Scientist: The target is a CopG family transcriptional regulator from Thermococcus, possibly just one domain: MGKKEYKKLNVLMHVETYRSLKEYSEENNIAMIKVIIKALNFSIKHLDKFKKFLQQYADFISDDITTLRTFSVSEINHERIKVWAEKLGLSMSTWVDSAVAFYLAKRQKI

The starting minibinder is: MTEEEKEKLKKIKEKISSLSSEEALEIWNENAAKFLKELMKKVGLKSKRAKFLAFMEMFSFVFRLN

The predicted pose of the binder on its target:
Amino acid sequence: MGKKEYKKLNVLMHVETYRSLKEYSEENNIAMIKVIIKALNFSIKHLDKFKKFLQQYADFISDDITTLRTFSVSEINHERIKVWAEKLGLSMSTWVDSAVAFYLAKRQKI
Amino acid sequence: MTEEEKEKLKKIKEKISSLSSEEALEIWNENAAKFLKELMKKVGLKSKRAKFLAFMEMFSFVFRLN
């Protein structure tokens, strides 16, 4: 009951976005799931810019190859990801994929 | 990426950098994906990695607005 459980987060990510996530994770010595959570929080904080990004990203990336990736995430974070995806009208996969791309694009020139 | 693809990506980055902040923002708000796809076709850039990096560069340029 009070024990925190970890869940599998299955994300269909575009290969190039996943590749950039992995590179960022390795370069900065930050676990990929931690980068994902940061990216989601960043996207919520900058929601208007994220929506402008998503509009163009979705069209741009639509034909690109995807890969299924599994991450271990707390049950609390899994639920938060689900709730926000529903608020935004996105699948959980699209929410994560797009937020990661948005975050990494904003970070690449810092 | 091959050296040829790197050179093509460099040309695209130079084109993006030549835009004024106002021009870049207008392109982004209208249809940045179309702009980039047409530019990549004109240059002959076919690598998916290079296309992705070009898109990220465009967004970074537009929203960095130094």

Where do they meet?

Colleague: Mainly along the target's helices, around Glu16 to Glu23, Lys49 to Ile61 and Ala101 to Ala105. The binder faces them with helix 4 and parts of helices 2 and 3. All structures and binding effects here are model predictions, with no measurements behind them. Each candidate is compared with the reference, the best design so far.

Scientist: Is the F59Y candidate a better binder than the start?

Colleague: No, it is predicted to be poorer. In helix 4, Phe59 packs against the target's Phe53, Phe102 and Ala105. Tyrosine keeps these and reaches target Lys106, but its hydroxyl may suit such nonpolar surroundings badly.

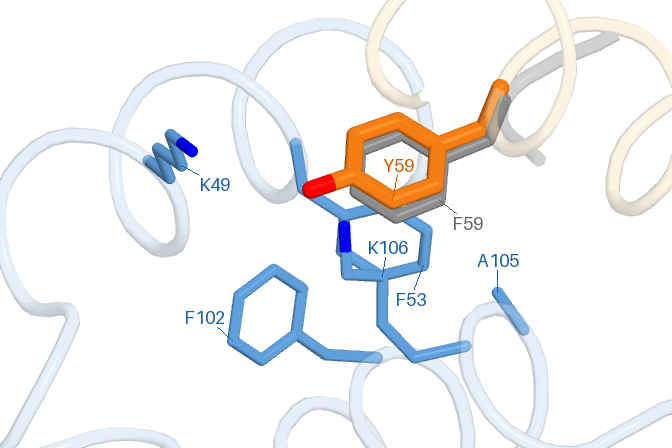
F59Y near target Phe53, Phe102, Ala105 and Lys106, with the old side chain gray, the new one orange and target residues blue. The close-ups each come from a single predicted structure, whose polar contacts are dashed; the discussion ignores those that don't recur across predictions.

Scientist: How does K48R alter recognition?

Colleague: Predicted recognition is essentially unchanged. This helix 4 position trades a salt bridge with target Asp64 for packing against target Glu16, Asp64 and Ile65, apparently an even exchange.

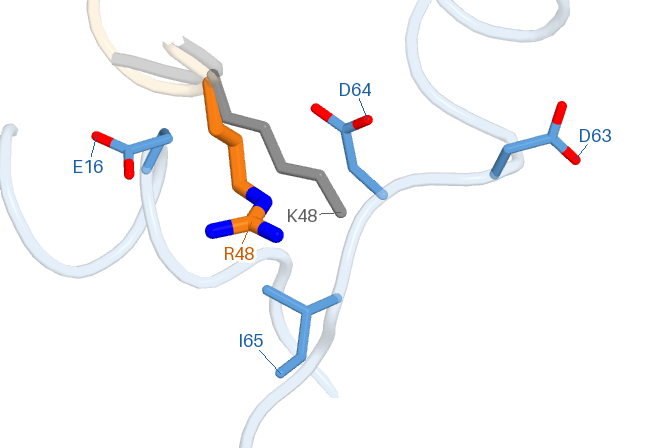
K48R beside target Glu16, Asp64 and Ile65.

Scientist: Does S60A bind more poorly, or at least as well?

Colleague: Modelled binding is comparable. Serine and alanine alike only graze target Ala105 from helix 4.

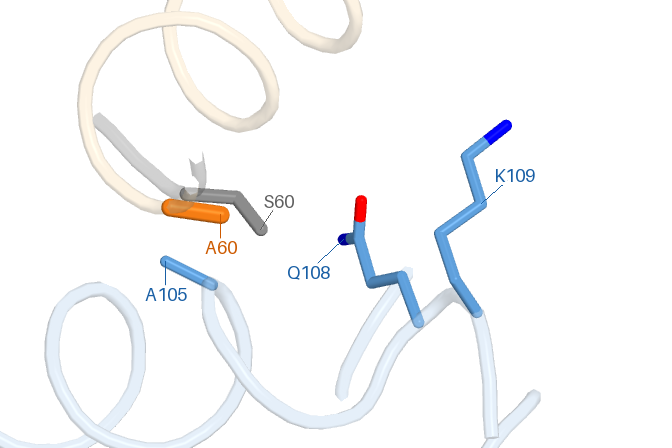
S60A beside target Ala105.

Scientist: Does L36V make a better binder?

Colleague: Yes, it is predicted to, and it becomes the reference. Neither side chain at this helix 3 position makes lasting contact with the target, and binder Phe55 loses its packing on target Phe53. The contacts don't explain the gain.

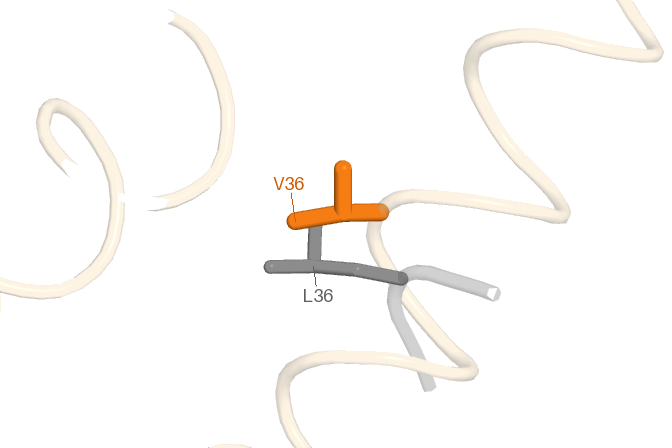
L36V, with no target residue close enough to draw.

Scientist: What does S60V do to recognition?

Colleague: Predicted recognition improves, so it joins L36V in the reference. Ser60, which now hydrogen-bonds to the backbone of target Ala105, gives way to a valine packed against target Ala105 and Lys106. A few peripheral contacts go, but valine probably supplies nonpolar bulk that serine and alanine lack.

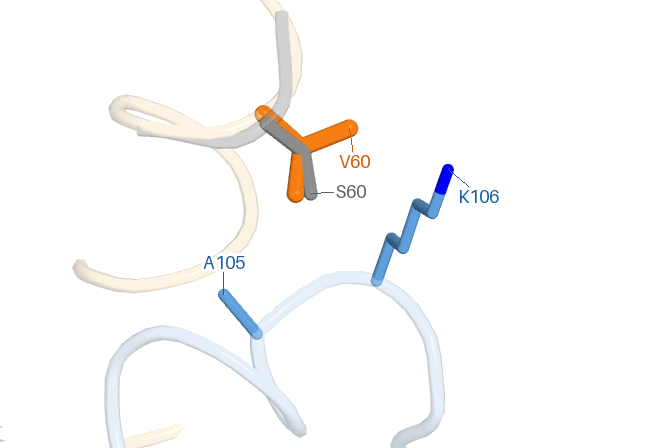
S60V beside target Ala105 and Lys106.

Scientist: Is R49Y a weaker binder, or does it hold up?

Colleague: It is expected to be weaker. From helix 4, Arg49 forms salt bridges with the target's Glu16 and Glu23, and hydrogen bonds with its Ser20, Gln108 and Glu16 backbone. Tyrosine retains only the packing on target Glu16 and Arg19, suggesting that the polar network matters.

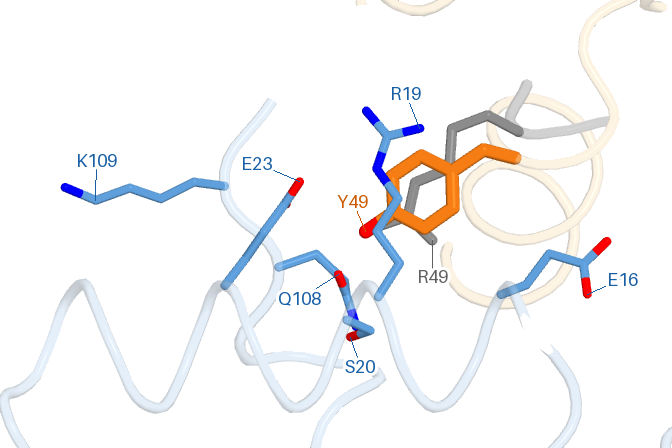
R49Y among target Glu16, Arg19, Ser20, Glu23 and Gln108.

Scientist: Is F59Y an improvement on the present reference?

Colleague: No, it is predicted to be far poorer. Both rings contact the target's Phe53, Phe102 and Ala105, so no lost partner explains it. Burying a hydroxyl is again the plausible cost.

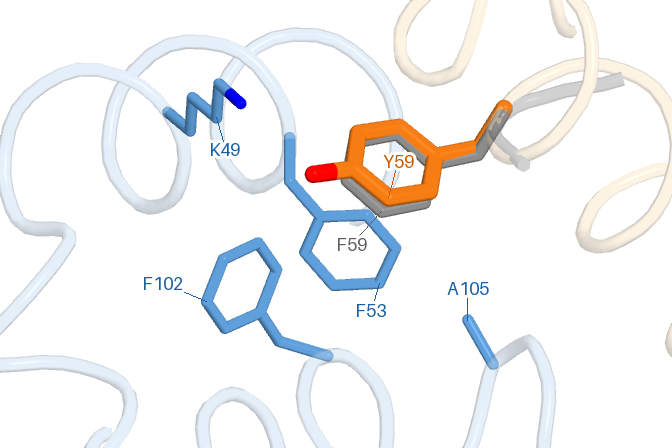
F59Y beside target Phe53, Phe102 and Ala105.

Scientist: How does F55L affect recognition?

Colleague: Modelled recognition worsens. Phe55, in helix 4, lies against the target's Gln56, Tyr57 and Phe60. Leucine drops Gln56, and new contacts elsewhere don't compensate. A broad ring probably covers this aromatic surface better.

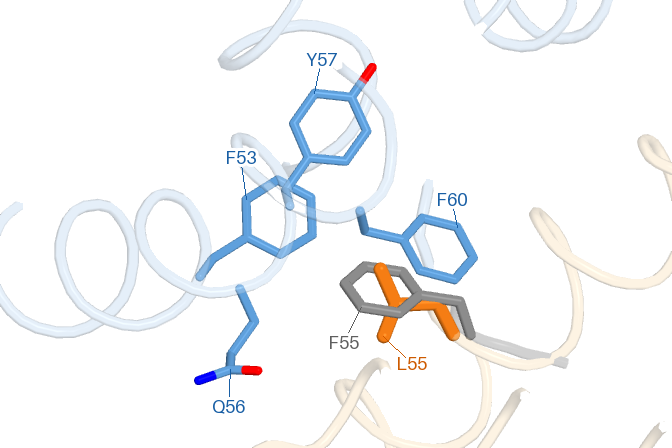
F55L beside target Gln56, Tyr57 and Phe60.

Scientist: Does K51G weaken binding, or is it at least maintained?

Colleague: Predicted binding is much weaker. Lys51 rests on target Phe60, whereas the glycine candidate has no reliable bound position, leaving its contacts unknown. Glycine removes the side chain and may also destabilise helix 4.

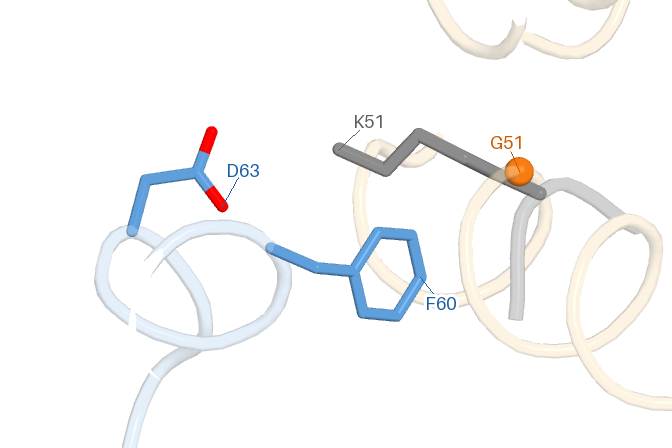
K51G laid onto the earlier design's pose, near target Phe60 and Asp63.

Scientist: Is N66Y a better binder?

Colleague: No, the two are predicted to be on par. The binder's terminal asparagine has no stable target contact, and tyrosine only brushes target Lys106. Binder Leu65 gains packing on target Lys49, to no evident benefit.

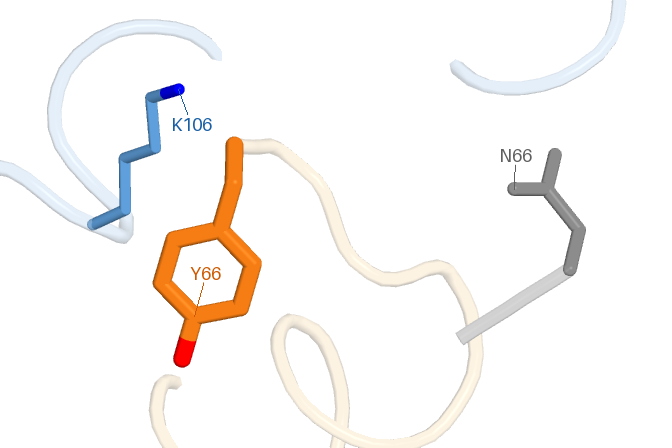
N66Y near target Lys106, with the old binder laid onto the new pose.

Scientist: How does F52M change recognition?

Colleague: Computed recognition worsens sharply. Phe52, in helix 4, spans the target's Glu16, Thr17 and Ile61. Methionine keeps only Glu16, and binder Arg49 loses its hydrogen bond to that residue's backbone. Being nonpolar seems insufficient without the ring's shape.

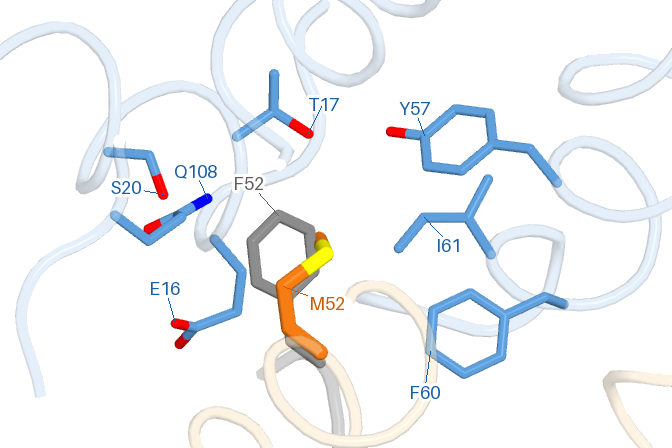
F52M near target Glu16, Thr17 and Ile61.

Scientist: Does W28Q bind less well than the reference, or no worse?

Colleague: Far less well, in the prediction. Trp28, in helix 2, packs on target Phe53 and Gln56 and hydrogen-bonds to the backbone of target Lys52, while its own backbone bonds to Gln56. Glutamine merely skims Gln56. Tryptophan's combination of a large surface and a hydrogen-bond donor appears hard to replace.

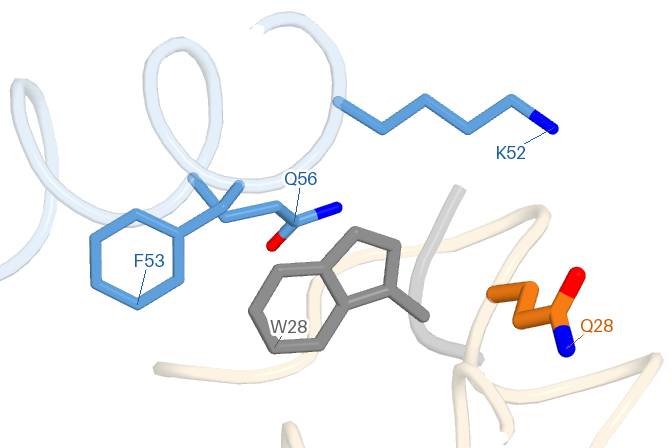
W28Q beside target Lys52, Phe53 and Gln56.

Scientist: Does M1R give a better binder?

Colleague: No, predicted binding is about equal. At the binder's N-terminus, arginine packs on target Ile110 where methionine hardly reaches it, but this edge contact seems to add little.

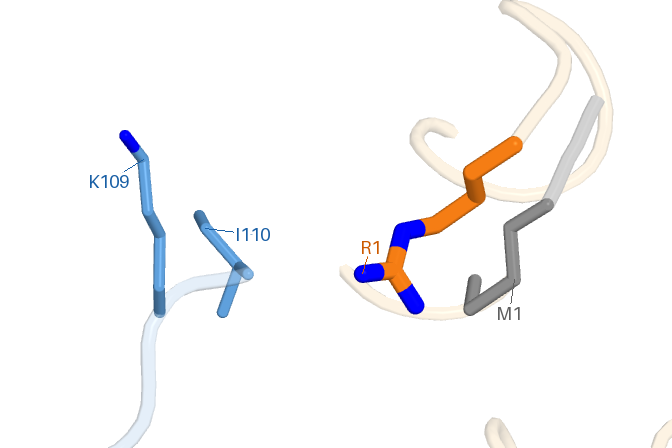
M1R near target Lys109 and Ile110.

Scientist: What happens to recognition with M56F?

Colleague: It is predicted to worsen. Met56, in helix 4, fits against the target's Phe53, Tyr57 and Ala105. Phenylalanine loses Tyr57 while picking up target Ala101 and Gln108. A flexible chain may fit this space better than a rigid ring.

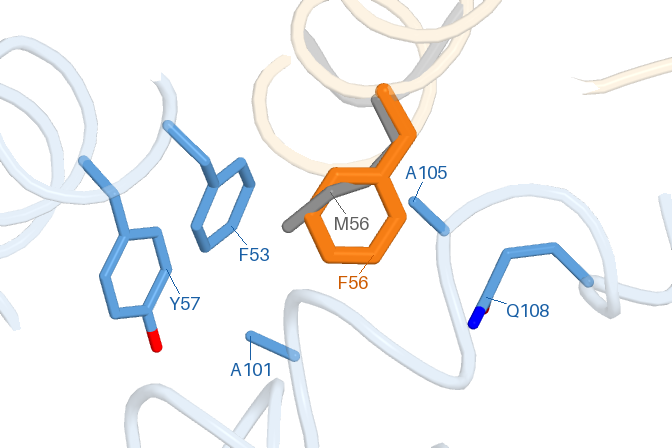
M56F among target Phe53, Tyr57, Ala101, Ala105 and Gln108.

Scientist: Does R49E fall below the reference, or at least match it?

Colleague: Its predicted binding falls far below. Arginine's salt bridges and hydrogen bonds vanish, leaving a glancing contact with target Glu16. Tyrosine also loses that network, but glutamate brings negative charge toward target Glu16 and Glu23, which could explain the larger drop.

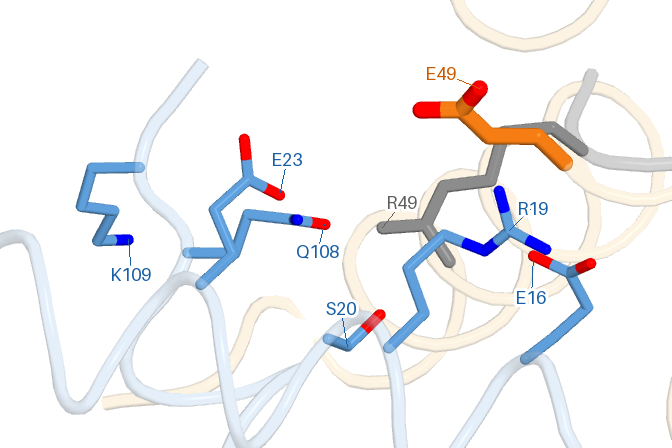
R49E near target Glu16, Arg19, Ser20 and Glu23.

Scientist: Is F52K the better binder?

Colleague: No, it is modelled as far poorer. Lysine hydrogen-bonds to the target's Thr17, Ser20 and Glu16 backbone, but gives up the ring's packing on Thr17 and Ile61. Binder Arg49 meanwhile loses its bonds to Glu16 and Ser20, so lysine may be competing for the same partners.

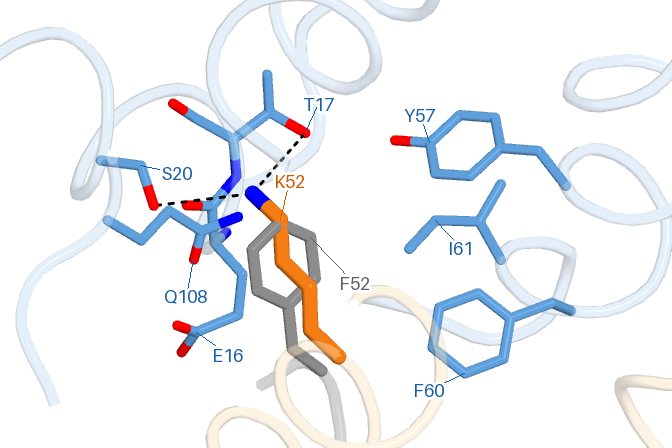
F52K among target Glu16, Thr17, Ser20, Phe60 and Ile61.

Scientist: How does E30M alter recognition?

Colleague: Predicted recognition worsens greatly. Glu30, in helix 2, scarcely meets target Gln56, and methionine has no consistent contact. Elsewhere, binder Arg49 and Leu53 lose target Gln108, and binder Val60 loses target Lys106. That suggests an indirect shift, whose cause the contacts don't reveal.

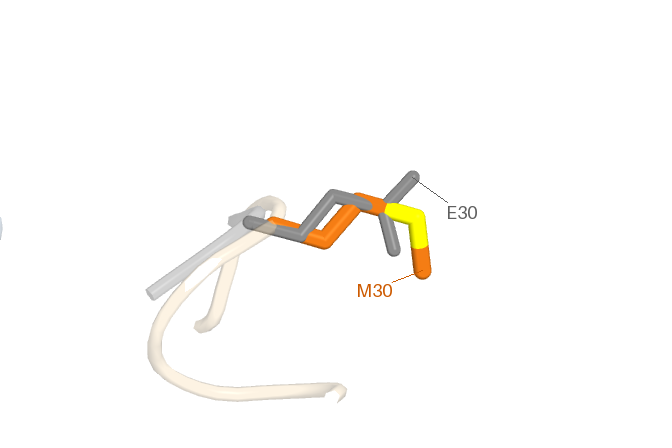
E30M, with no target residue close enough to draw.

Scientist: Is binding poorer with K13V, or at least as good?

Colleague: It is expected to be comparable. Both side chains just brush target Ile110 from helix 1. New contacts from binder Leu9 to Ile110 and from binder Leu65 to target Lys106 bring no clear advantage.

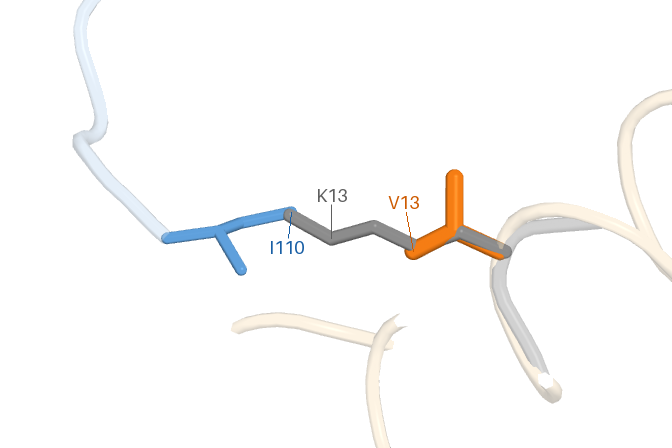
K13V near target Ile110.

Scientist: Does F52E make a better binder?

Colleague: No, a far poorer one is predicted. Glutamate loses the ring's packing and sits near the like charge of target Glu16. As with methionine and lysine, binder Arg49 loses its hydrogen bond to the Glu16 backbone, so Phe52 may also help position that arginine.

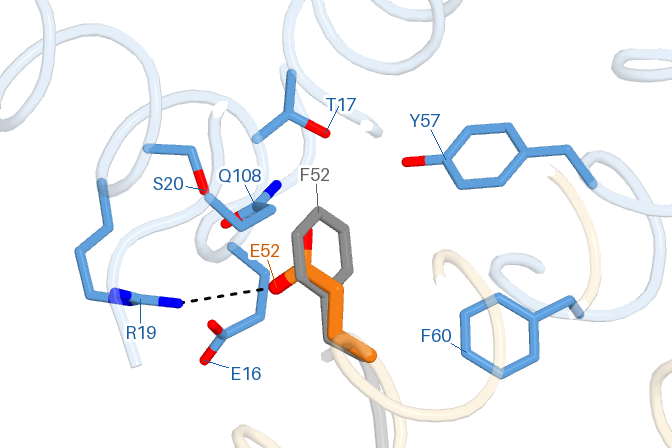
F52E near target Glu16, Thr17 and Ser20.

Scientist: Which design is best overall?

Colleague: The one carrying L36V+S60V, predicted to bind far better than the start, with a confidently modelled interface: MTEEEKEKLKKIKEKISSLSSEEALEIWNENAAKFVKELMKKVGLKSKRAKFLAFMEMFVFVFRLN

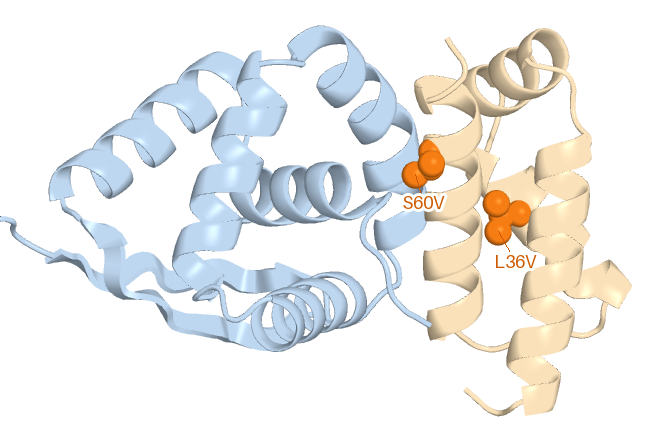
The final complex, with the target pale blue, the binder pale orange and side chains that differ from the start as orange spheres.

Scientist: So what does this target want from a binder?

Colleague: The predictions favor a mostly nonpolar face on helix 4. That means phenylalanine at binder positions 52, 55 and 59, facing the target's Thr17 and Ile61, Tyr57 and Phe60, and Phe53 and Phe102 respectively, with flexible methionine at 56 and valine at 60 against target Ala105. Around that face they favor Trp28 on target Phe53 and Gln56, Lys51 on target Phe60, and Arg49 bridging target Glu16 and Glu23. Val36 and Glu30 are also preferred, for reasons that remain unclear.

They disfavor a hydroxyl on ring 59, a charged or flexible replacement at 52, leucine at 55, a ring at 56, glycine at 51, and giving up Trp28 or the positive charge at 49. The edits at binder positions 1, 13, 48 and 66 make little predicted difference.